# A nanobody against a helix-turn-helix regulator from Bacillaceae

A leucine on one of the target's helices offered a nonpolar foothold amid polar and charged neighbours. It belonged to a helix-turn-helix transcriptional regulator from Bacillaceae, and the binder designed against it was a nanobody of 112 residues. All structures and outcomes described here came from a structural model and, however plausible, have not been checked by experiment.

Target sequence, possibly a single domain of the protein: MEIKKKLSEWKKGNPIKKFRKDKGLSQPDVASLLGVSTYTVQRWEDGSVNPSGDNGNKLNELIVGFDDEWKDWKKKRPTV

Starting nanobody: EVQLVESGGGLVQAGGSLRLSCVASGIAVEEVVMAWYRQPPGNERDWVATIVARFTRYADSVKGRFTVSRDNAKNTLYLQMNSLEPEDTATYYCWDKTNKIWGQGTLVTVSS

Folding the sequences together gives this model.
């Protein structure tokens, strides 16, 4: 129960989620902009998959400072 | 209140060029997701291009011919249309996707 709450709070700080919420974009909208599936965006936002390669480059163009924000966010992931 | 006003539409010969403008008020165009759509006569509104931050994306049918840009000082979104074809004939709309506001549209007619 406590770990679920910590993970939920941690996911709110996800750099992709913060960006799209600020811009009024849904997960499908981000998927369309980047040419990926909505499933891929969902996996990025829940932390189970890291953006890499071409997608990482696109995200750095879309979100200023993305690599550093992603690295910092991943380090804060709650653990049991 | 957000308002979007398109202009620059008109009659142009095939192969020609035209630049559409969308002047915004109530928002800063660099802070929201902006897009161009078009509605051919008797058809549904189709997506043309999107701009957010430094990122742009285009429909396949216009890729390489159309360029979206903005001038933040004038709070204006542009659509540069080159190598126009009769199939590009439509009413063109500016769209603020963040606030879900449409412009009134500007008609582009491309003659053969």
């Amino acid at each position: 129960m406590e770990i679920k709450k910590k993970l939920s709070e941690w996911k709110k700080g996800n750099p992709i989620k913060k960006f799209r919420k600020d811009k009024g974009l849904s997960q499908p909208d981000v998927a369309s902009l980047l040419g990926v599936s909505t499933y891929t965006v969902q996996r990025w936002e829940d932390g189970s998959v890291n953006p890499s390669g071409d997608n990482g480059n696109k995200l750095n163009e879309l979100i200023v400072g993305f690599d550093d924000e992603w690295k910092d966010w991943k380090k804060k992931r709650p653990t049991v | 209140e957000v308002q979007l006003v398109e202009s620059g539409g008109g009659l142009v010969q095939a192969g020609g060029s035209l630049r559409l403008s969308c002047v915004a008020s109530g928002i800063a165009v660099e802070e929201v997701v902006m897009a161009w759509y078009r509605q051919p006569p008797g058809n549904e509104r189709d997506w043309v291009a999107t701009i957010v931050a430094r990122f742009t994306r285009y429909a396949d049918s216009v890729k390489g011919r159309f360029t979206v840009s903005r001038d933040n000082a004038k709070n204006t979104l542009y659509l540069q249309m080159n190598s126009l074809e009769p199939e590009d004939t439509a009413t063109y709309y500016c769209w603020d996707k963040t606030n879900k506001i449409w412009g009134q549209g500007t008609l582009v007619t491309v003659s053969s």

Residues are numbered sequentially along each chain, without an antibody numbering scheme. The leucine was the target's Leu33, and the nanobody's CDR2 loop initially surrounded it with Thr50, Val52, Phe55 and Arg57. CDR1 and CDR3 approached the target's Lys23 and Leu25. Each trial mutated the running best nanobody and was compared with it.

## Trial 1: Glu31Asp

Glu31Asp was predicted to leave binding about the same. This CDR1 residue hydrogen-bonded to the target's Lys23 through its backbone, both before and after the mutation. Shortening the acidic side chain probably mattered little because the main chain supplied the contact. The starting design remained the running best.

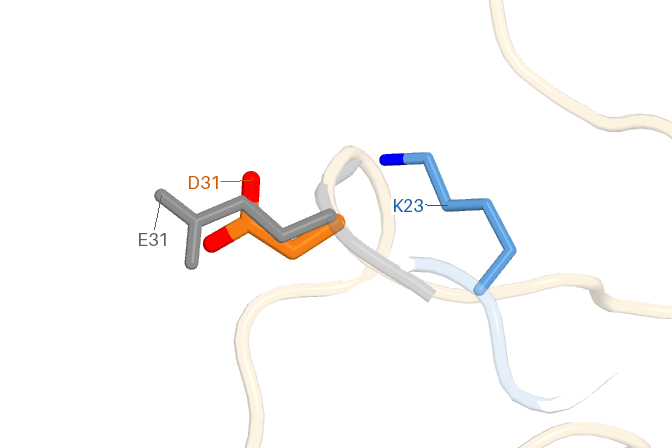
Glu31Asp beside the target's Lys23, with the old side chain in gray, the new one in orange and target residues in blue. Here and below, any dashes link polar atoms that lie close in one sampled model; the text follows the consensus of the predictions, so the two can differ.

## Trial 2: Arg54Tyr + Arg57Lys + Lys97Asp

Arg54Tyr + Arg57Lys + Lys97Asp was predicted to bind worse and was dropped. In CDR2, Arg54 and Arg57 had hydrogen-bonded to the target backbone at Glu61 and Ser32, respectively. In CDR3, Lys97 had formed a salt bridge with the target's Asp29. The variant could not be placed reliably. An aspartate facing Asp29 may have been repelled, but no mutation could be blamed individually.

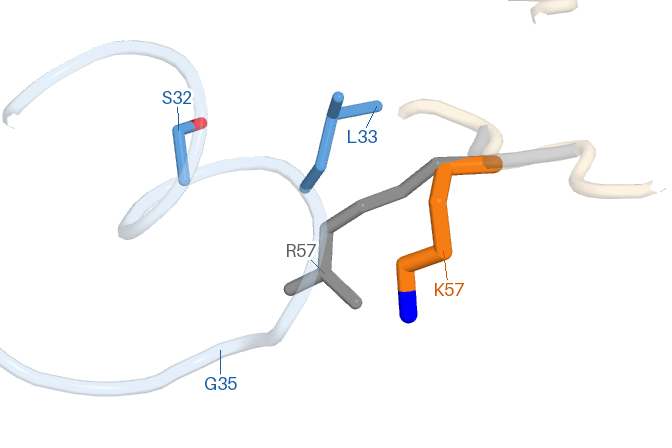
Arg57Lys, overlaid on the earlier pose, with the target's Ser32, Leu33 and Gly35.

## Trial 3: Val52Gln

Val52Gln weakened predicted binding and was not kept. Val52, in CDR2, had rested against the target's Leu33, and with glutamine the model found no dependable arrangement of the complex. A longer, polar side chain probably suited this nonpolar spot poorly, since a buried amide needs hydrogen-bond partners that leucine's side chain cannot provide.

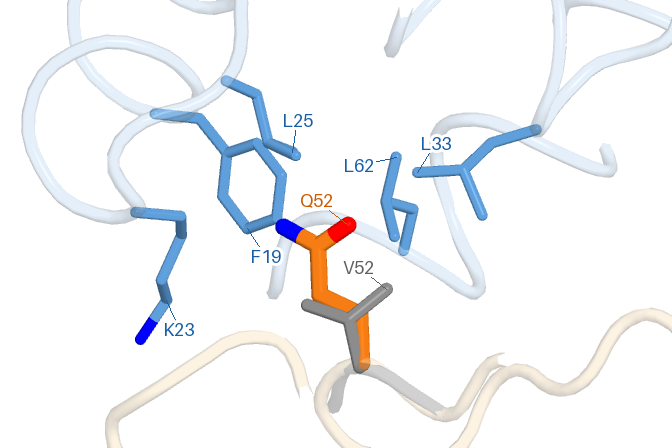
Val52Gln, superimposed on the earlier pose, among the target's Phe19, Lys23, Leu25, Leu33 and Leu62.

## Trial 4: Glu31Asp + Phe55Leu + Lys97Ile

With Glu31Asp + Phe55Leu + Lys97Ile, predicted binding declined, and the variant was discarded. Phe55 in CDR2 had spanned the target's Leu33, Leu34 and Leu62, a surface that leucine might cover less fully. Isoleucine could not reproduce Lys97's salt bridge. The new contacts were uncertain, but since Glu31Asp alone had been neutral, suspicion fell on the other two mutations.

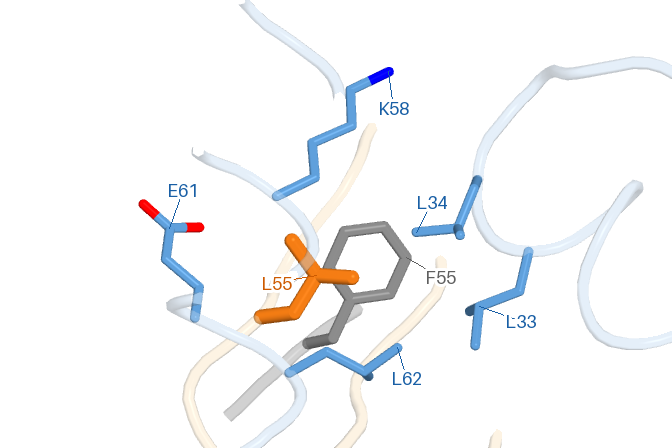
Phe55Leu with the target's Leu33, Leu34, Lys58, Glu61 and Leu62.

## Trial 5: Val52Phe + Thr98Pro

Val52Phe + Thr98Pro was also expected to bind worse, so the starting design stayed. Thr98 in CDR3 had lain against the target's Lys23 and hydrogen-bonded to its backbone. Proline lacks a hydrogen-bond donor, while phenylalanine may have been too bulky for valine's place beside the target's Leu33. No trustworthy pose emerged to distinguish these explanations.

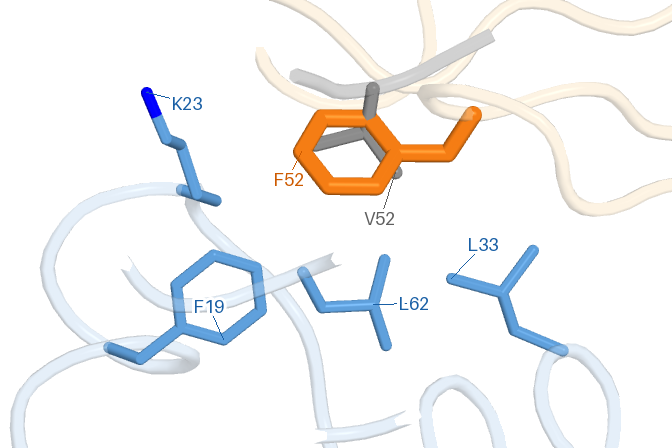
Val52Phe near the target's Phe19, Lys23, Leu33 and Leu62.

## Trial 6: Val33Arg + Arg57Leu

Val33Arg + Arg57Leu lowered predicted affinity and was set aside. The nanobody's Val33, in CDR1, had nestled against the target's Lys23 and Leu25, where arginine would bring bulk and like charge. A leucine side chain at position 57 could not hydrogen-bond to the target's Ser32. Either change might explain why the variant's position on the target became uncertain.

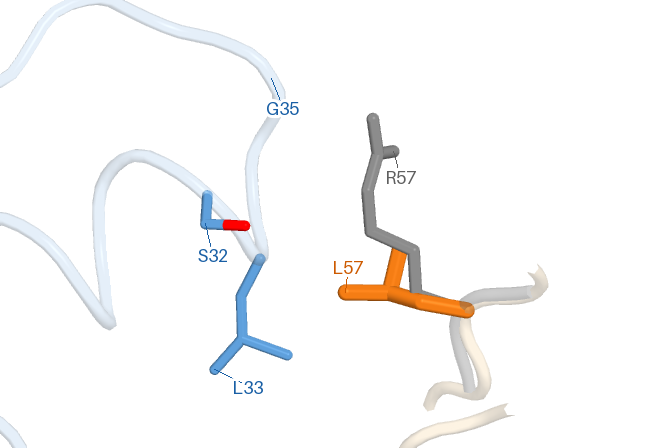
Arg57Leu, placed on the earlier pose, beside the target's Ser32, Leu33 and Gly35.

## Trial 7: Arg54Pro

Arg54Pro made no appreciable difference to predicted binding and was not adopted. Arginine's hydrogen bond to the backbone of the target's Glu61 gave way to simple contact between proline and that residue. The bond therefore seemed dispensable in this design, perhaps because the proline ring offered some packing in exchange.

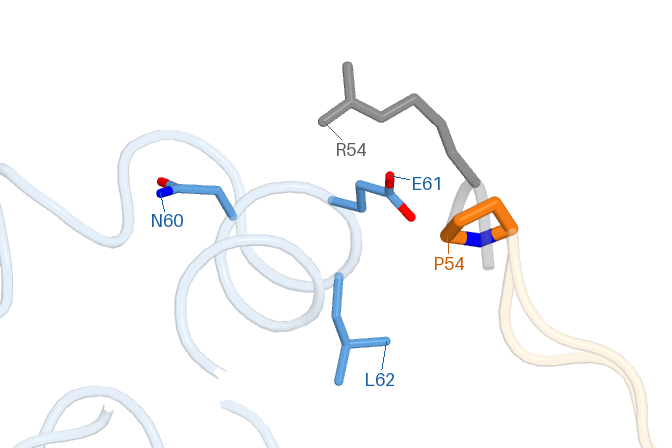
Arg54Pro alongside the target's Asn60, Glu61 and Leu62.

## Trial 8: Ala53Asn + Lys97Tyr

Ala53Asn + Lys97Tyr was predicted to bind better and became the running best. In CDR2, alanine had only rested against the target's Leu62, whereas asparagine hydrogen-bonded to its backbone. Tyr97 gave up lysine's contacts with the target's Leu25 and Asp29 and leaned on Leu33 instead.

The surrounding interface shifted too. The nanobody's Val33 moved from the target's Leu25 to Leu33, while Val52 and Arg57 lost touch with Leu33. Arg54 and Phe55 gained main-chain hydrogen bonds with the backbone of the target's Glu61. This closer pairing of backbones may have outweighed the loss of Lys97's salt bridge, although neither mutation could be credited alone.

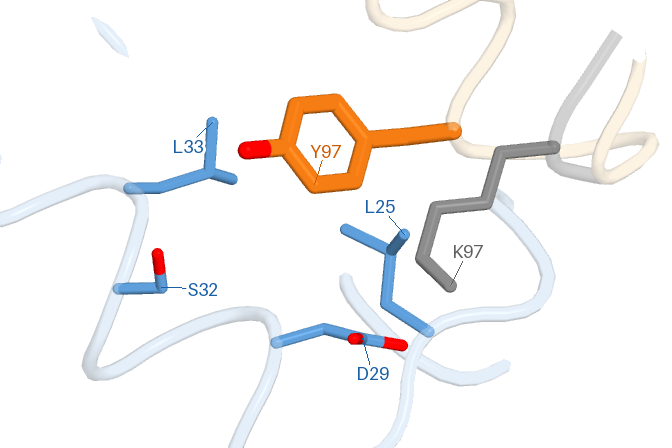
Lys97Tyr with the target's Leu25, Asp29, Ser32 and Leu33.

## Trial 9: Arg54Lys + Phe55Val

For Arg54Lys + Phe55Val the prediction was weaker binding, and the pair was rejected. Arg54 had by now been hydrogen-bonding to the target backbone at Asn60 and Glu61, and Phe55 had touched Lys58 and Glu61 as well as the leucine patch. The model could not settle the variant's position. Lysine preserved the charge, but valine plausibly left much of the patch uncovered.

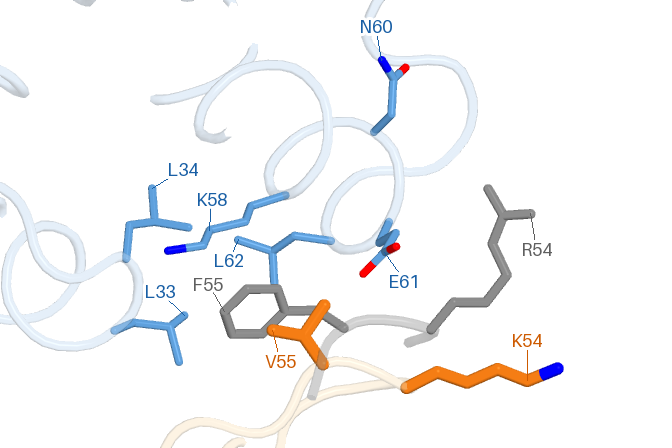
Arg54Lys + Phe55Val facing the target's Leu33, Leu34, Lys58, Asn60, Glu61 and Leu62.

## Trial 10: Arg57Tyr

Arg57Tyr was predicted to bind far worse and was not retained. Arginine had hydrogen-bonded to the backbone of the target's Ser32, though it also lay near the like-charged Lys58. Tyrosine removed that charge, yet no reliable complex resulted. A rigid ring was probably a poor substitute for a flexible chain that could deliver a donor to the backbone.

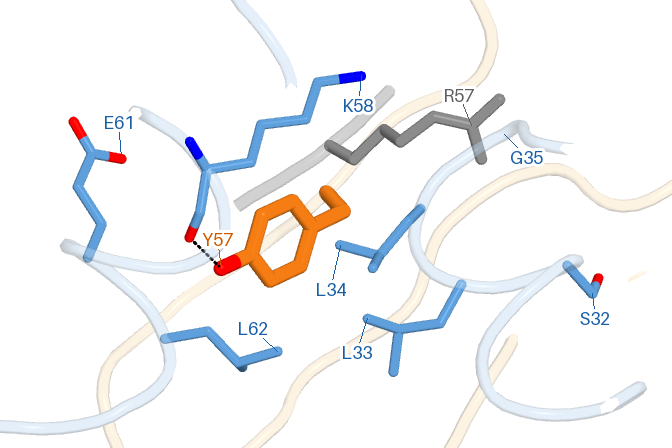
Arg57Tyr near the target's Ser32, Leu33, Leu34, Gly35, Lys58, Glu61 and Leu62.

## Trial 11: Asn53Gly + Arg54Gly + Lys100Asn

Asn53Gly + Arg54Gly + Lys100Asn caused a large fall in predicted binding and was discarded. The glycines removed side chains that had engaged the target from Asn60 to Leu62, and may have loosened CDR2. In CDR3, asparagine could not maintain the salt bridge that Lys100 made with the target's Asp29 in the running best. The pose was uncertain, and the effects could not be separated.

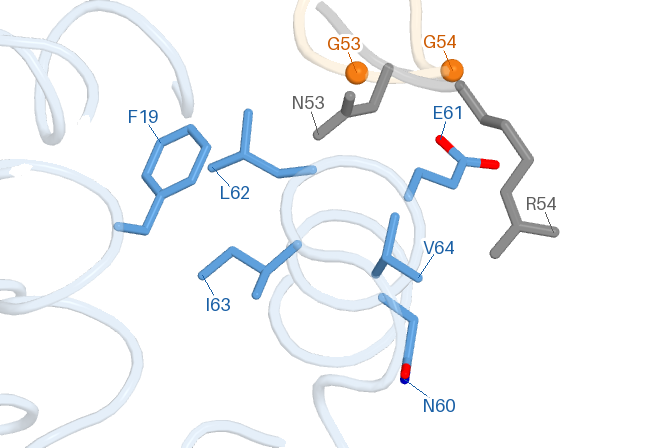
Asn53Gly + Arg54Gly, overlaid on the earlier pose, with the target's Phe19 and Asn60 through Val64.

## Trial 12: Arg57Leu + Thr98Ser + Asn99His

Arg57Leu + Thr98Ser + Asn99His was expected to bind much worse and went no further. Leucine again removed the side-chain donor facing the target's Ser32, and serine lacked a methyl group that may have helped Thr98 fit against the target's Lys23. Asn99 in CDR3 had made no lasting contact. With no credible placement for the variant, these causes remained conjectural.

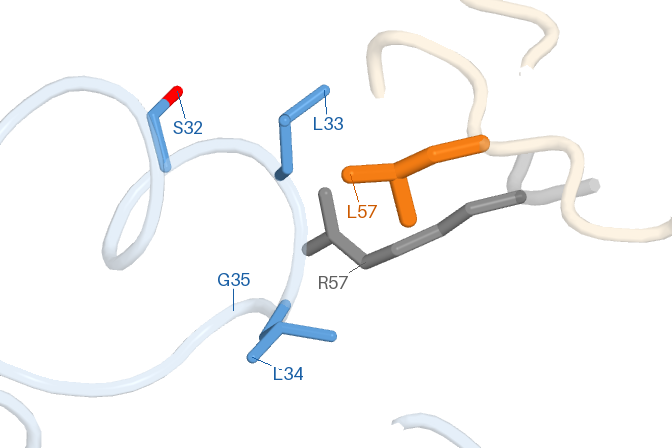
Arg57Leu beside the target's Ser32, Leu33, Leu34 and Gly35.

## Trial 13: Arg57Lys

Arg57Lys was predicted to bind far better and became the running best. Lysine kept the hydrogen bond to the backbone of the target's Ser32, lay against Leu33, and no longer showed the close approach to Lys58. Meanwhile the nanobody's Val33 returned from the target's Leu33 to Leu25, and Val52 lost contact with Leu62.

Because the charge was unchanged, the gain probably came from fit, with a slimmer side chain serving both the backbone and the leucine. The same mutation had appeared in trial 2, where its companions or the different parent design may have masked its value.

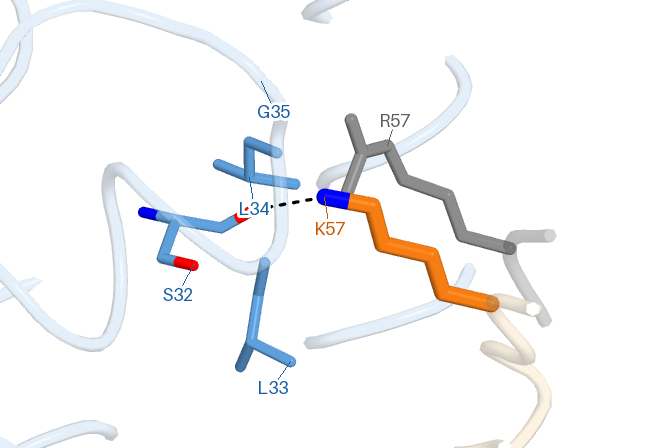
Arg57Lys with the target's Ser32, Leu33, Leu34 and Gly35.

## Trial 14: Val33Tyr + Arg54His

After Val33Tyr + Arg54His, predicted binding dropped sharply, and the running best stood. Tyrosine may have crowded the space that valine occupied by the target's Lys23 and Leu25. Histidine may have been too short to reach the backbone of the target's Asn60 as arginine had. The modelled complex was too uncertain to confirm either idea.

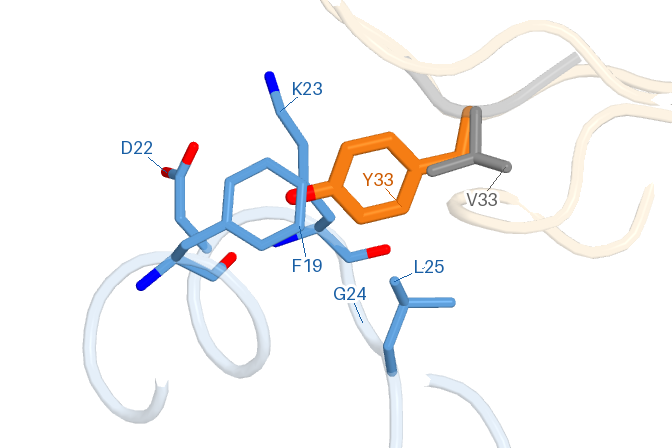
Val33Tyr, superimposed on the earlier pose, near the target's Phe19, Asp22, Lys23, Gly24 and Leu25.

## Trial 15: Ala28Ile + Thr56Lys + Tyr97His

Ala28Ile + Thr56Lys + Tyr97His improved predicted binding, and all three mutations were carried forward. Tyr97 had ceased to make steady contact in the running best. Histidine lay against the target's Leu25 and hydrogen-bonded to Asp29 and the backbone of Gly24, interactions well suited to a compact ring with two nitrogens. Positions 28 in CDR1 and 56 in CDR2 had no persistent target contact before or after. His97 was thus the likeliest contributor, though it was not tested alone.

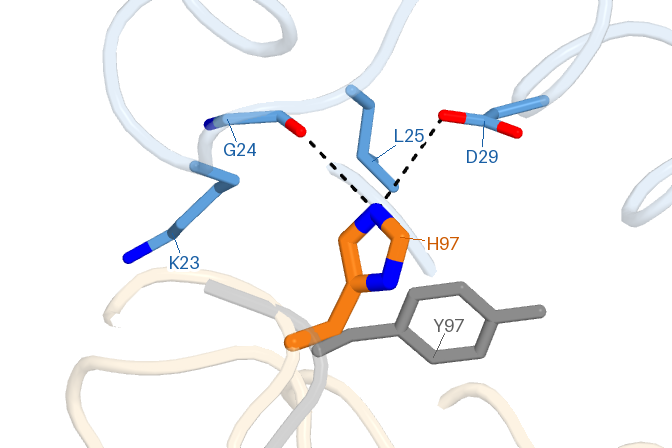
Tyr97His with the target's Lys23, Gly24, Leu25 and Asp29.

## Trial 16: Val32Asn + Phe55His

Val32Asn + Phe55His was predicted to bind worse and was not kept. In CDR1, position 32 lost a glancing contact with the target's Lys23. His55 retained most of phenylalanine's neighbours and hydrogen-bonded to the target's Glu61 and the backbone of Leu33. However, it lost the contact with Leu34 and the main-chain pairing with Glu61. New polar bonds apparently did not compensate on this leucine-rich surface, although Val32Asn may have shared responsibility.

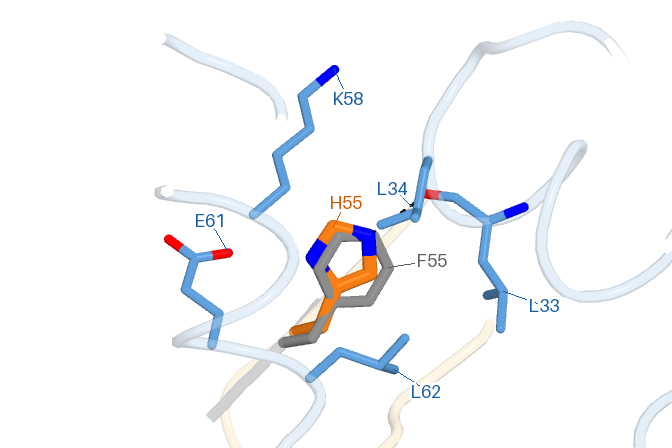
Phe55His against the target's Leu33, Leu34, Lys58, Glu61 and Leu62.

## Trial 17: Thr50Pro

Thr50Pro left predicted binding essentially unchanged, and threonine was retained. Both residues touched the target's Leu33 from the start of CDR2. The position seemed to call for modest bulk, with no evident need for a hydroxyl group.

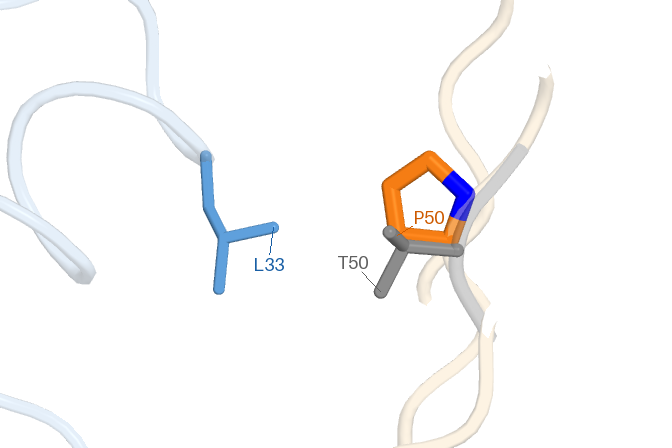
Thr50Pro next to the target's Leu33.

## Trial 18: Asn53Ile + Arg54Asn + Thr98Arg

Asn53Ile + Arg54Asn + Thr98Arg was computed to bind far worse and was rejected. Ile53 touched the target's Lys23 in place of bonding to Leu62, and Asn54 merely grazed Glu61, so both lost their hydrogen bonds to the target backbone. Arg98 bonded to the backbone of the target's Asp22 instead of Lys23. The nanobody's Val33, Val52 and Phe55 also lost contact with the target's Lys23, Phe19 and Leu34, respectively, suggesting that the whole interface had loosened.

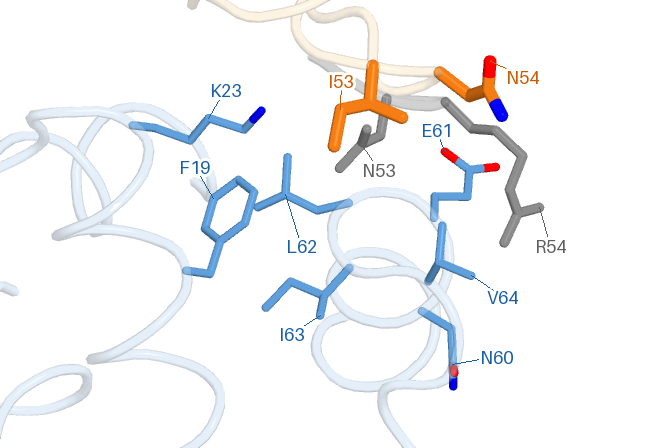
Asn53Ile + Arg54Asn with the target's Phe19, Lys23 and Asn60 through Val64.

## Trial 19: Asn53Met + Thr98Trp

Asn53Met + Thr98Trp greatly reduced predicted affinity and was dropped. Methionine lacked the amide suited to bonding with the backbone of the target's Leu62, and tryptophan was much larger than the threonine beside the target's Lys23. No dependable pose was found, so the loss could not be assigned to either mutation.

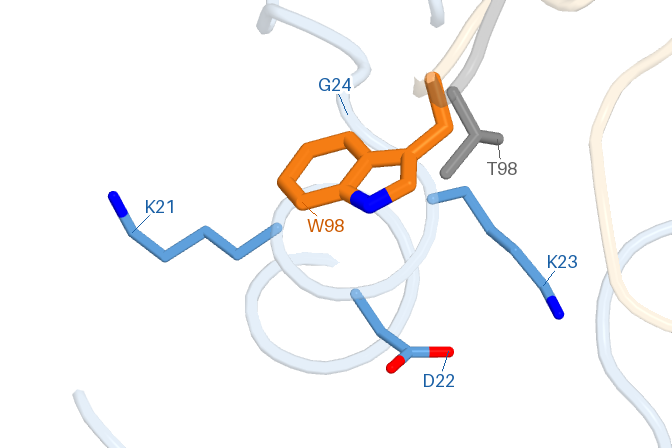
Thr98Trp, placed on the earlier pose, near the target's Lys21, Asp22, Lys23 and Gly24.

## The best design and what the target favored

The overall best came from trial 15 and differed from the start by Ala28Ile + Ala53Asn + Thr56Lys + Arg57Lys + Lys97His. It was predicted to bind far better than the starting nanobody, and its interface was modelled with confidence.

Final nanobody: EVQLVESGGGLVQAGGSLRLSCVASGIIVEEVVMAWYRQPPGNERDWVATIVNRFKKYADSVKGRFTVSRDNAKNTLYLQMNSLEPEDTATYYCWDHTNKIWGQGTLVTVSS

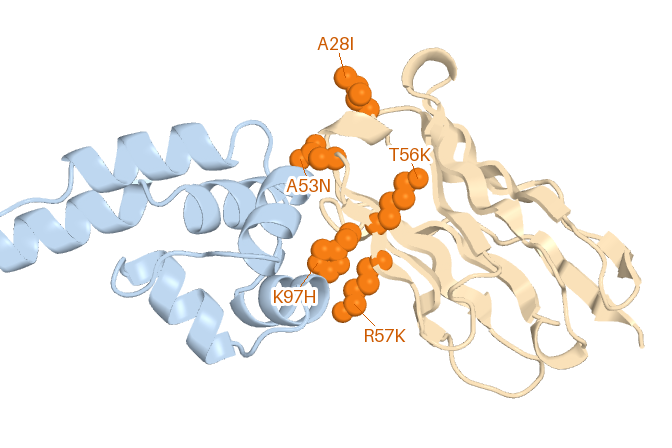
The final complex, with the target in pale blue, the nanobody in pale orange and the side chains that differ from the start as orange spheres.

The predictions favored a nonpolar center supplied mainly by CDR2. Phe55 covered the target's Leu33, Leu34 and Leu62. Compact side chains filled in around it, with Thr50 on Leu33, Val52 on Phe19 and Leu62, and the nanobody's Val33 on Lys23 and Leu25.

Around that center, the predictions favored hydrogen bonds to the target's backbone. Asn53 reached Leu62, Arg54 reached Asn60, and the main chain at nanobody positions 54 and 55 paired with Glu61. Lys57, the clearest single improvement, reached Ser32. In CDR3, His97 linked the target's Gly24 and Asp29, while the small, polar Thr98 held Lys23. Position 31 worked through its own backbone and accepted either acidic residue.

The predictions disfavored glutamine at nanobody position 52 and tyrosine at 57. On the weaker evidence of combined mutations, they also argued against bulky residues at 33, 52 or 98, smaller or more polar replacements for Phe55, and side chains unable to donate a hydrogen bond at 53 or 57.